A tryptophan on a helix is the landmark of this binding site, on a carrier domain-containing protein from Microcystis. Around it lie leucines, several charged side chains and a second tryptophan. The binder was a 126-residue nanobody, and a script edited it one candidate at a time, always working from the best design so far. All structures and binding outcomes here were predicted by computer, and none was measured.

Target sequence: MTPQDPYRIKLNDLIREGISDPAIVLTADLHLEEDLGIDSLDKWELLARIEKEFNISLGWESLQKVDTVRSLYDIVSDALNNL

Starting nanobody: QVQLVESGGGLVQAGDSLRLSCAASGRIDDNYLMAWFRQAPGKEREFVAAIIWGGGFPYYADSVRGRFTISKDNAKNTVNLRMNSLKSEDTAIYYCAAEKDGSFLSVRRPEAYDYWGQGTQVTVSS

Residues are numbered straight along each chain, with no antibody scheme. At the start, the target's landmark W44 was met by all three of the nanobody's binding loops: L33 from CDR1, I52 and Y59 from CDR2, and F104 and V107 from CDR3. The target's second tryptophan, W60, touched the nanobody's N31, L33, I52 and F104.

The first candidate was G54D+G55N, and once these edits were made, the predicted interaction with the target was undermined. Both CDR2 glycines had grazed the target's Q64. N55 still did, but D54 found no steady partner, and the nanobody's F57 shifted from the target's Q64 to its S40. Glycine allows backbone angles that other residues resist, so the loop may have been strained, though neither edit can be blamed alone.

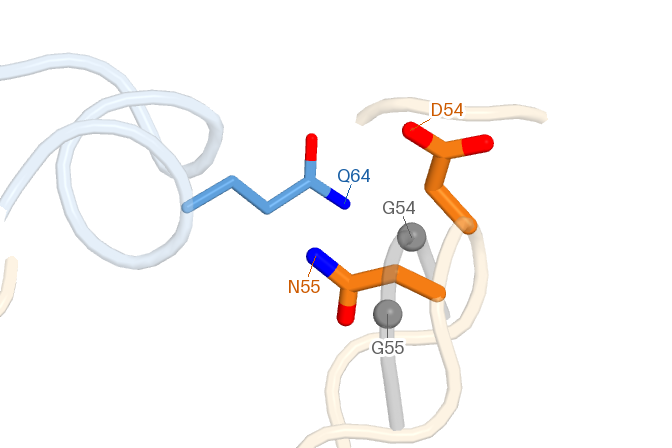
G54D+G55N near the target's Q64, with old side chains in gray, new ones in orange and target residues in blue. These views use one predicted model apiece and draw its polar contacts as dashes; the description keeps to bonds found in a majority of the models.

The way I read the prediction, P58F was a loss for binding. This CDR2 proline had only brushed the target's L41 and W44, and phenylalanine merely brushed W44. The larger ring bought no real packing, and it may have cost the loop the shape that proline gave it.

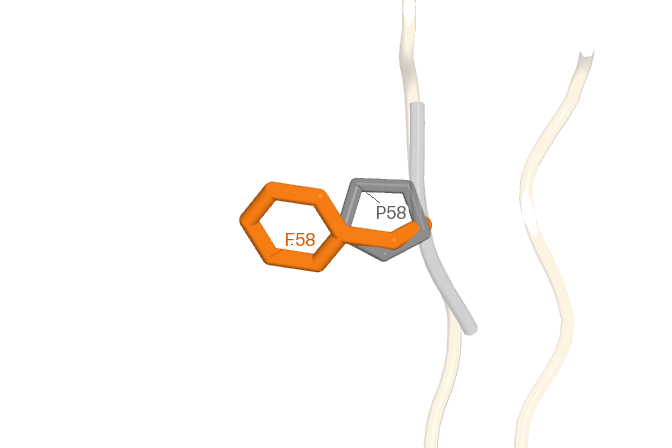
P58F, with no target residue close enough to be drawn.

According to the structural model, F57T increased binding to the target. In CDR2, F57 had rested on the target's L63 and Q64. Threonine instead sat against the target's S40 and made a backbone hydrogen bond with W44, although the nanobody's L33 lost its contact with that tryptophan. The smaller residue may have let the loop settle closer to the helix. This became the best design so far.

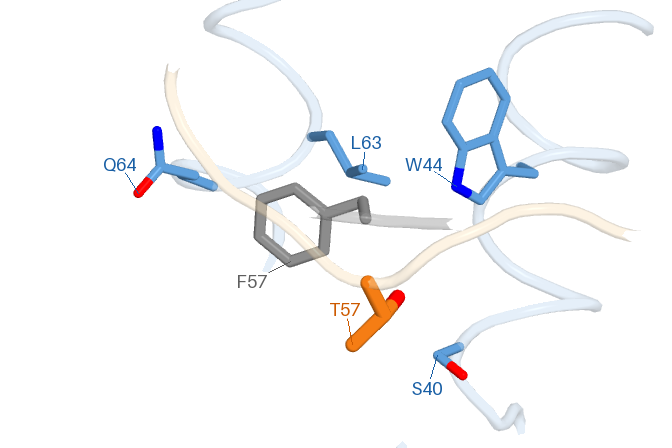
F57T with the target's S40, W44, L63 and Q64.

After S103N, the predicted affinity was about the same. The CDR3 serine had hardly reached the target's E51 and W60, while the longer asparagine lay against E51. That contact came without a hydrogen bond and apparently added little, so serine stayed.

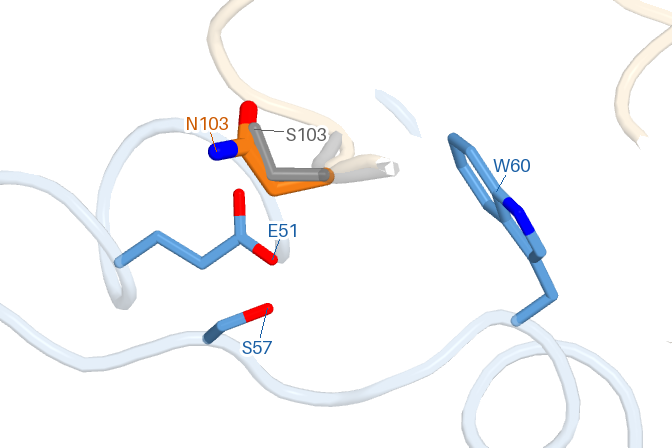
S103N with the target's E51, S57 and W60.

Candidate F104V, scored against the target, showed a large loss in predicted affinity. F104 in CDR3 had nestled among the target's W44, L47, A48, E51, G59, W60 and L63, with a backbone hydrogen bond to E51. With valine, the model could not place the nanobody reliably. Valine is hydrophobic too, but it was probably too short to fill this largely nonpolar pocket.

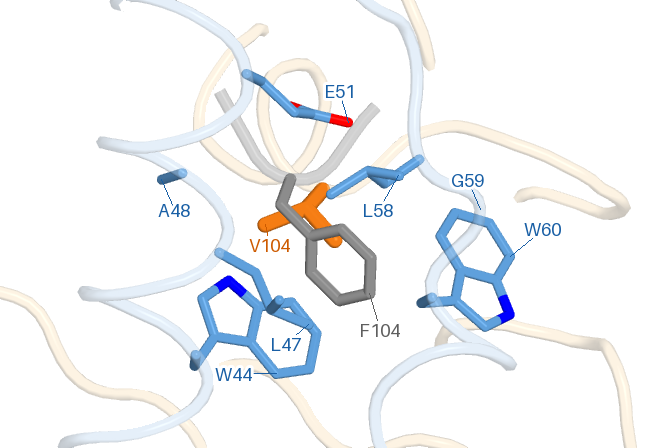
F104V with target residues including W44, L47, A48, E51 and W60.

Once I52Y was made, the modelled interaction was strengthened. The CDR2 isoleucine had touched the target's W44, W60 and L63, and tyrosine kept all of these while reaching G59 as well. A broad aromatic ring plausibly suited a surface framed by tryptophans.

The neighbors adjusted too. The nanobody's D30 came to rest on the target's W60, L33 moved from W60 to W44, and G54 lost a backbone hydrogen bond to Q64. N31 traded its backbone hydrogen bond to W60 for one from its side chain to that tryptophan's backbone. I52Y joined F57T in the best design so far.

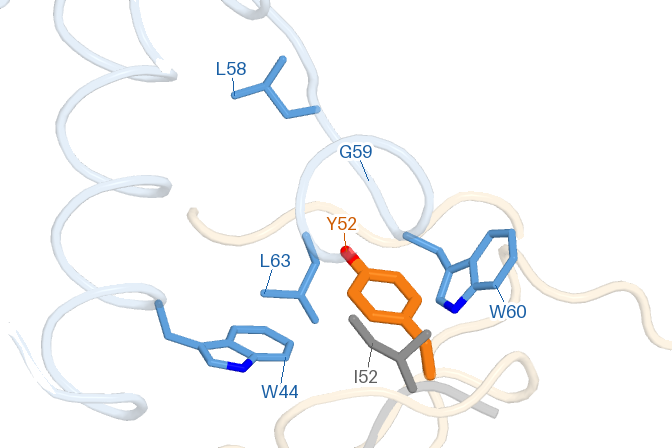
I52Y with the target's W44, L58, G59, W60 and L63.

As I read the model, N31L was a heavy loss for binding. The CDR1 asparagine had been hydrogen-bonded to the backbone of the target's W60, a bond that leucine's side chain cannot make. No dependable binding position emerged. The missing bond may have contributed, but so might a greasy side chain in a polar spot or a change in loop shape.

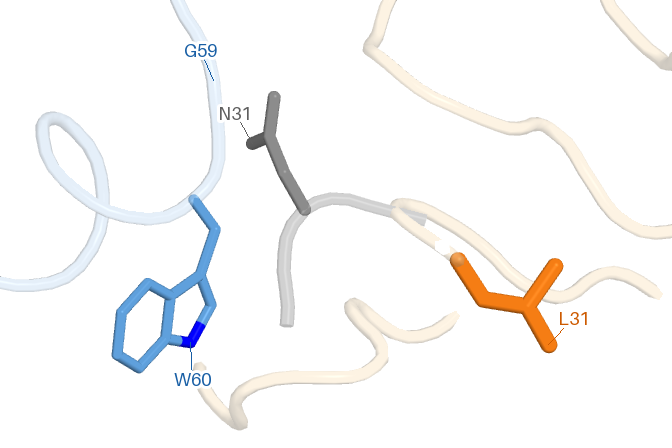
N31L laid onto the earlier design's pose, beside the target's G59 and W60.

In the structural model, Y52D decreased binding to the target. Where tyrosine had covered the target's W44, G59, W60 and L63, aspartate held only L63. The nanobody's D30 and G54 also lost their contacts with W60, although L33 regained one. A short, charged side chain seems a poor match for a patch that did better with isoleucine and better still with tyrosine.

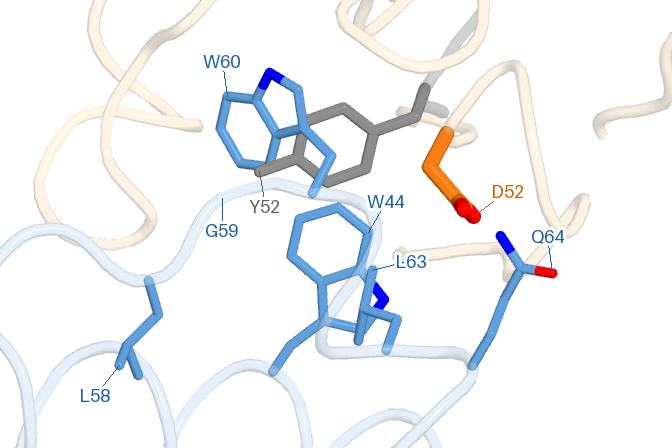
Y52D with target residues including W44, G59, W60 and L63.

After G56E+F104L, the computed affinity was much lower. In CDR2, glutamate only skimmed the target's Q64, as glycine had. In CDR3, leucine kept the target's W44, L47, A48, E51 and L63, but lost L58 and G59, and the backbone hydrogen bond switched from E51 to W44. The nanobody's Y52 also let go of G59. An underfilled pocket is a reasonable guess, but the glycine edit may have shared the blame.

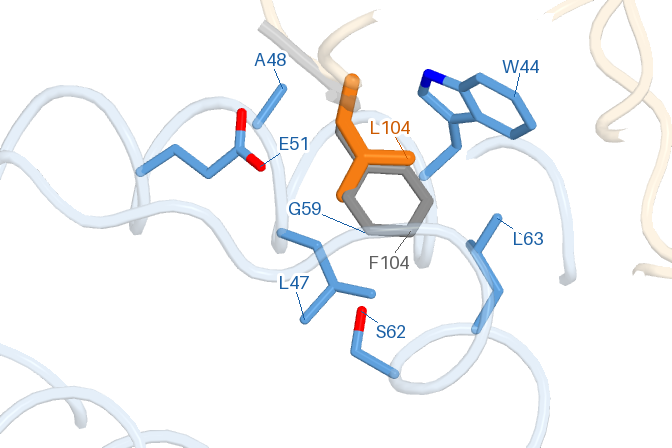
The F104L edit of this pair, with target residues including W44, L47, A48, E51 and L63.

Scored against the target, G54Y gave a loss in predicted affinity. In the best design so far, G54 made a backbone hydrogen bond with the target's W60. Tyrosine leaned on W60 instead, and the bond was gone. Together with the earlier candidate carrying aspartate here, this suggested that the CDR2 backbone mattered more at this spot than an added side chain.

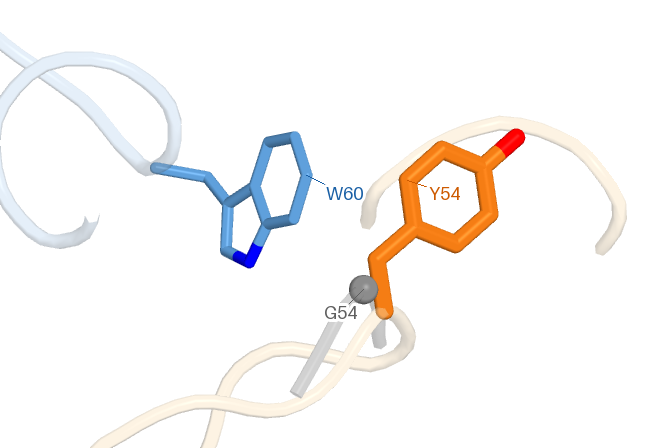
G54Y beside the target's W60.

Once F104W was made, the predicted interaction was severely undermined. Phenylalanine had fitted between the target's W44, L47, A48 and E51 on one side and L58, G59 and L63 on the other. Tryptophan left the model without a trustworthy arrangement of the complex. Being aromatic was evidently not enough, and the double ring may have been too big for the pocket.

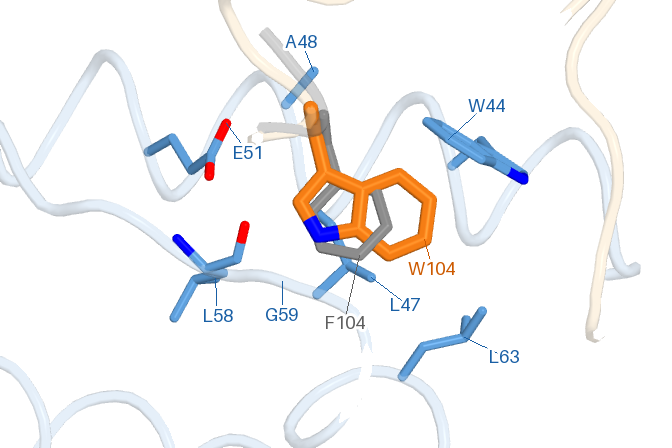
F104W with the target's W44, L47, A48, E51, L58, G59 and L63.

To my eye, R108K was a non-event for predicted binding. The CDR3 arginine had formed a salt bridge with the target's E45, while lysine kept the positive charge but made no lasting contact. The bridge therefore seemed to contribute little. Arginine was retained.

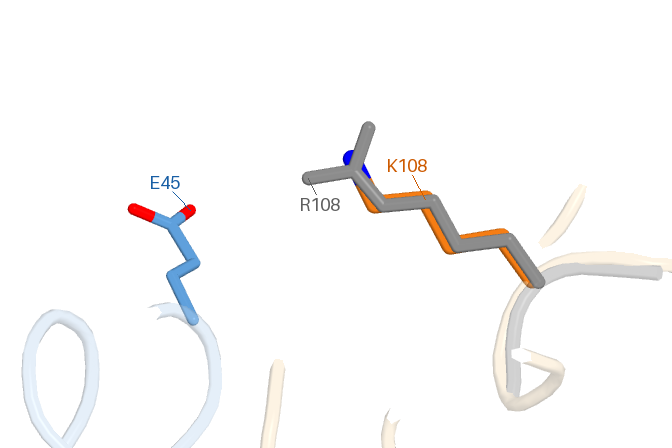
R108K near the target's E45.

According to the model, L33F+F104N sharply decreased binding. L33 in CDR1 had lain against the target's W44, and F104 had occupied the pocket beside it. With both changed, no credible binding position was found. A small polar amide looks ill suited to that pocket, but the bulkier residue at 33 was never tested alone, so the damage cannot be divided between them.

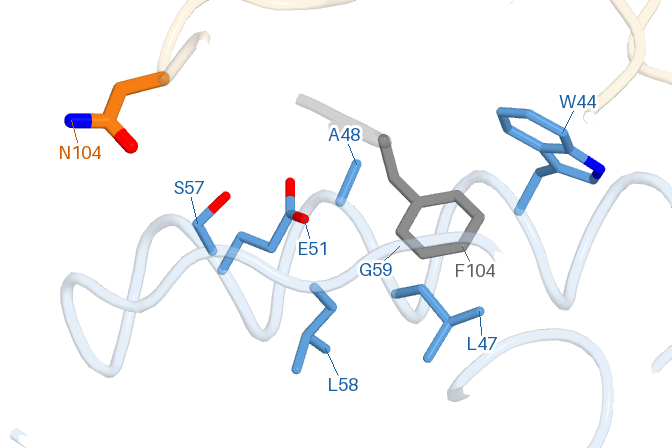
The F104N edit of this pair laid onto the earlier design's pose, with target residues including W44, L47, A48 and E51.

After F104R, the predicted affinity was far lower. Arginine might in principle have paired with the target's E51, yet the model could not settle on a complex. The edit replaced a flat hydrophobic ring with a flexible, charged chain, which would probably be costly to bury beside the target's L47, L58 and L63.

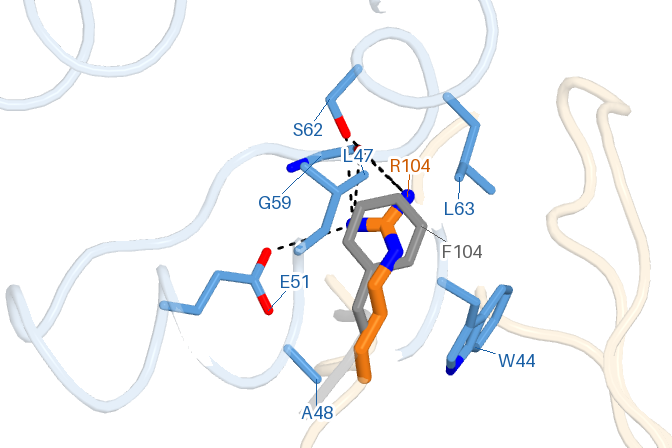
F104R with target residues including W44, L47, A48, E51 and L63.

Candidate P58W, scored against the target, brought a steep loss in computed affinity. Proline had made only glancing contact with the target's W44, yet with tryptophan the nanobody had no reliable placement. So faint a contact does not explain the result. As with phenylalanine here, I suspect that losing proline or adding bulk disturbed CDR2.

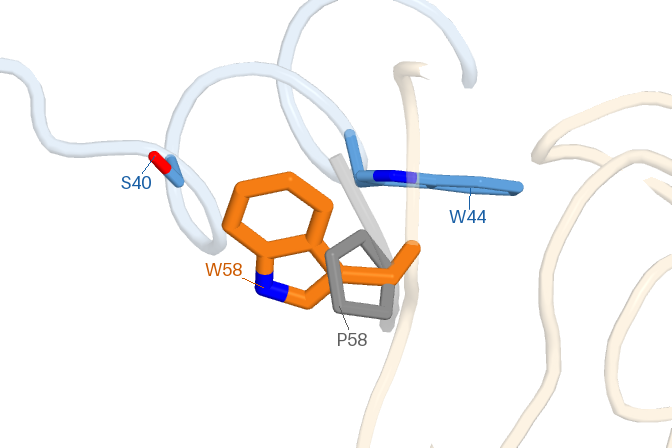
P58W laid onto the earlier design's pose, near the target's S40 and W44.

With V107P in place, the modelled interaction was weakened. This CDR3 position still pressed on the target's W44, but the target's E45 lost both its hydrogen bond with the nanobody's Y59 and its salt bridge with R108. Proline restricts the backbone and may have pulled nearby residues out of line. The bridge alone was an unlikely cause, since R108K had shed it at little cost.

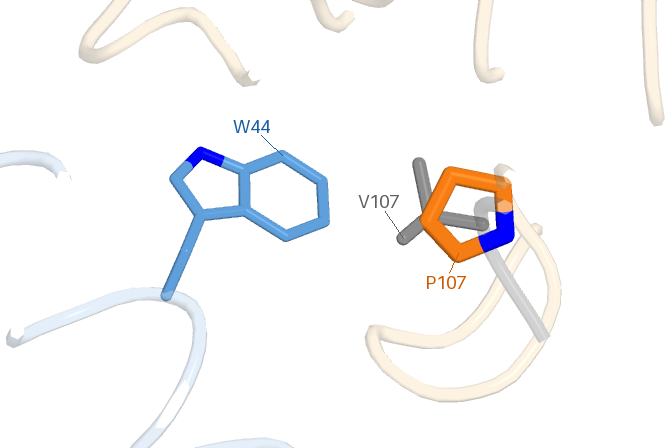
V107P beside the target's W44.

The way I see the prediction, T57F+V107T was a gain for binding. In CDR2, T57 had touched the target's S40 and made a backbone hydrogen bond with W44. Phenylalanine gave up that bond but spread across S40, K43, W44, L63 and V66, a different seat from the one it had at the start. In CDR3, threonine, which is about the size of valine, kept the packing against W44 and added a hydrogen bond to it. The nanobody's N31 lost its bond to the target's W60, so that bond was not indispensable.

Both edits were kept, and neither can take sole credit. Removing F57 had helped earlier, so its value may have depended on its surroundings, which now included Y52 and T107.

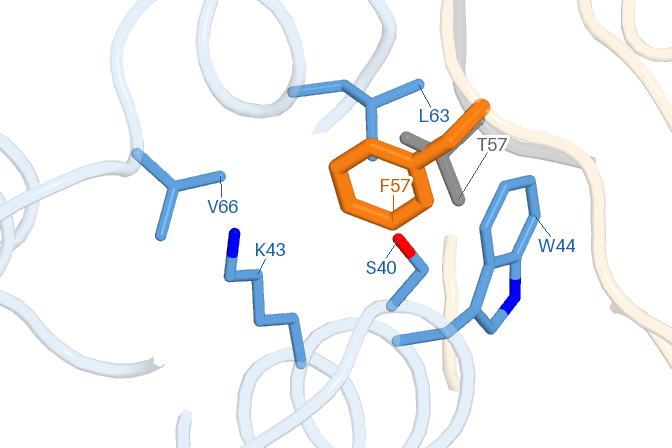
The T57F edit of this pair, with the target's S40, K43, W44, L63 and V66.

That candidate was the best design overall. With position 57 back to phenylalanine, it differed from the start only by I52Y+V107T. Its predicted binding was far better than the starting design's, and the model was confident in its interface.

Final nanobody: QVQLVESGGGLVQAGDSLRLSCAASGRIDDNYLMAWFRQAPGKEREFVAAIYWGGGFPYYADSVRGRFTISKDNAKNTVNLRMNSLKSEDTAIYYCAAEKDGSFLSTRRPEAYDYWGQGTQVTVSS

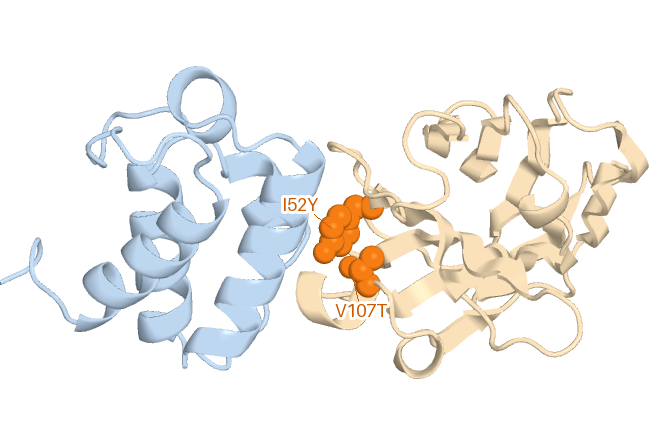
The whole final complex, with the target in pale blue, the nanobody in pale orange and the side chains that differ from the start as orange spheres.

For this target, the predictions favor a binder that surrounds W44 with close-fitting, mostly hydrophobic side chains. Above all, they favor phenylalanine at nanobody position 104, in the pocket lined by the target's W44, L47, A48, L58 and L63, with its backbone bonded to E51. They favor tyrosine at 52 to span the target's two tryptophans. Alongside it, they favor phenylalanine at 57 paired with threonine at 107, the first for broad packing and the second for a small side chain that can hydrogen-bond to W44.

Around that core, the best design kept the nanobody's D30 against the target's W60, with the backbones of G54 and G55 bonded to the same residue. Its L33 and Y59 lay on the target's W44, and L105 on A48, E51 and K52. At the rim, its R65 and R108 formed salt bridges with the target's D39 and E45, although positions 108 and 103 each accepted a conservative swap.

The predictions argue against smaller, larger or charged replacements for the nanobody's F104, and against aspartate at 52, leucine at 31 and proline at 107. They also favor leaving the CDR2 glycines and P58 alone, since even residues that hardly touch the target may hold a loop in the shape it needs.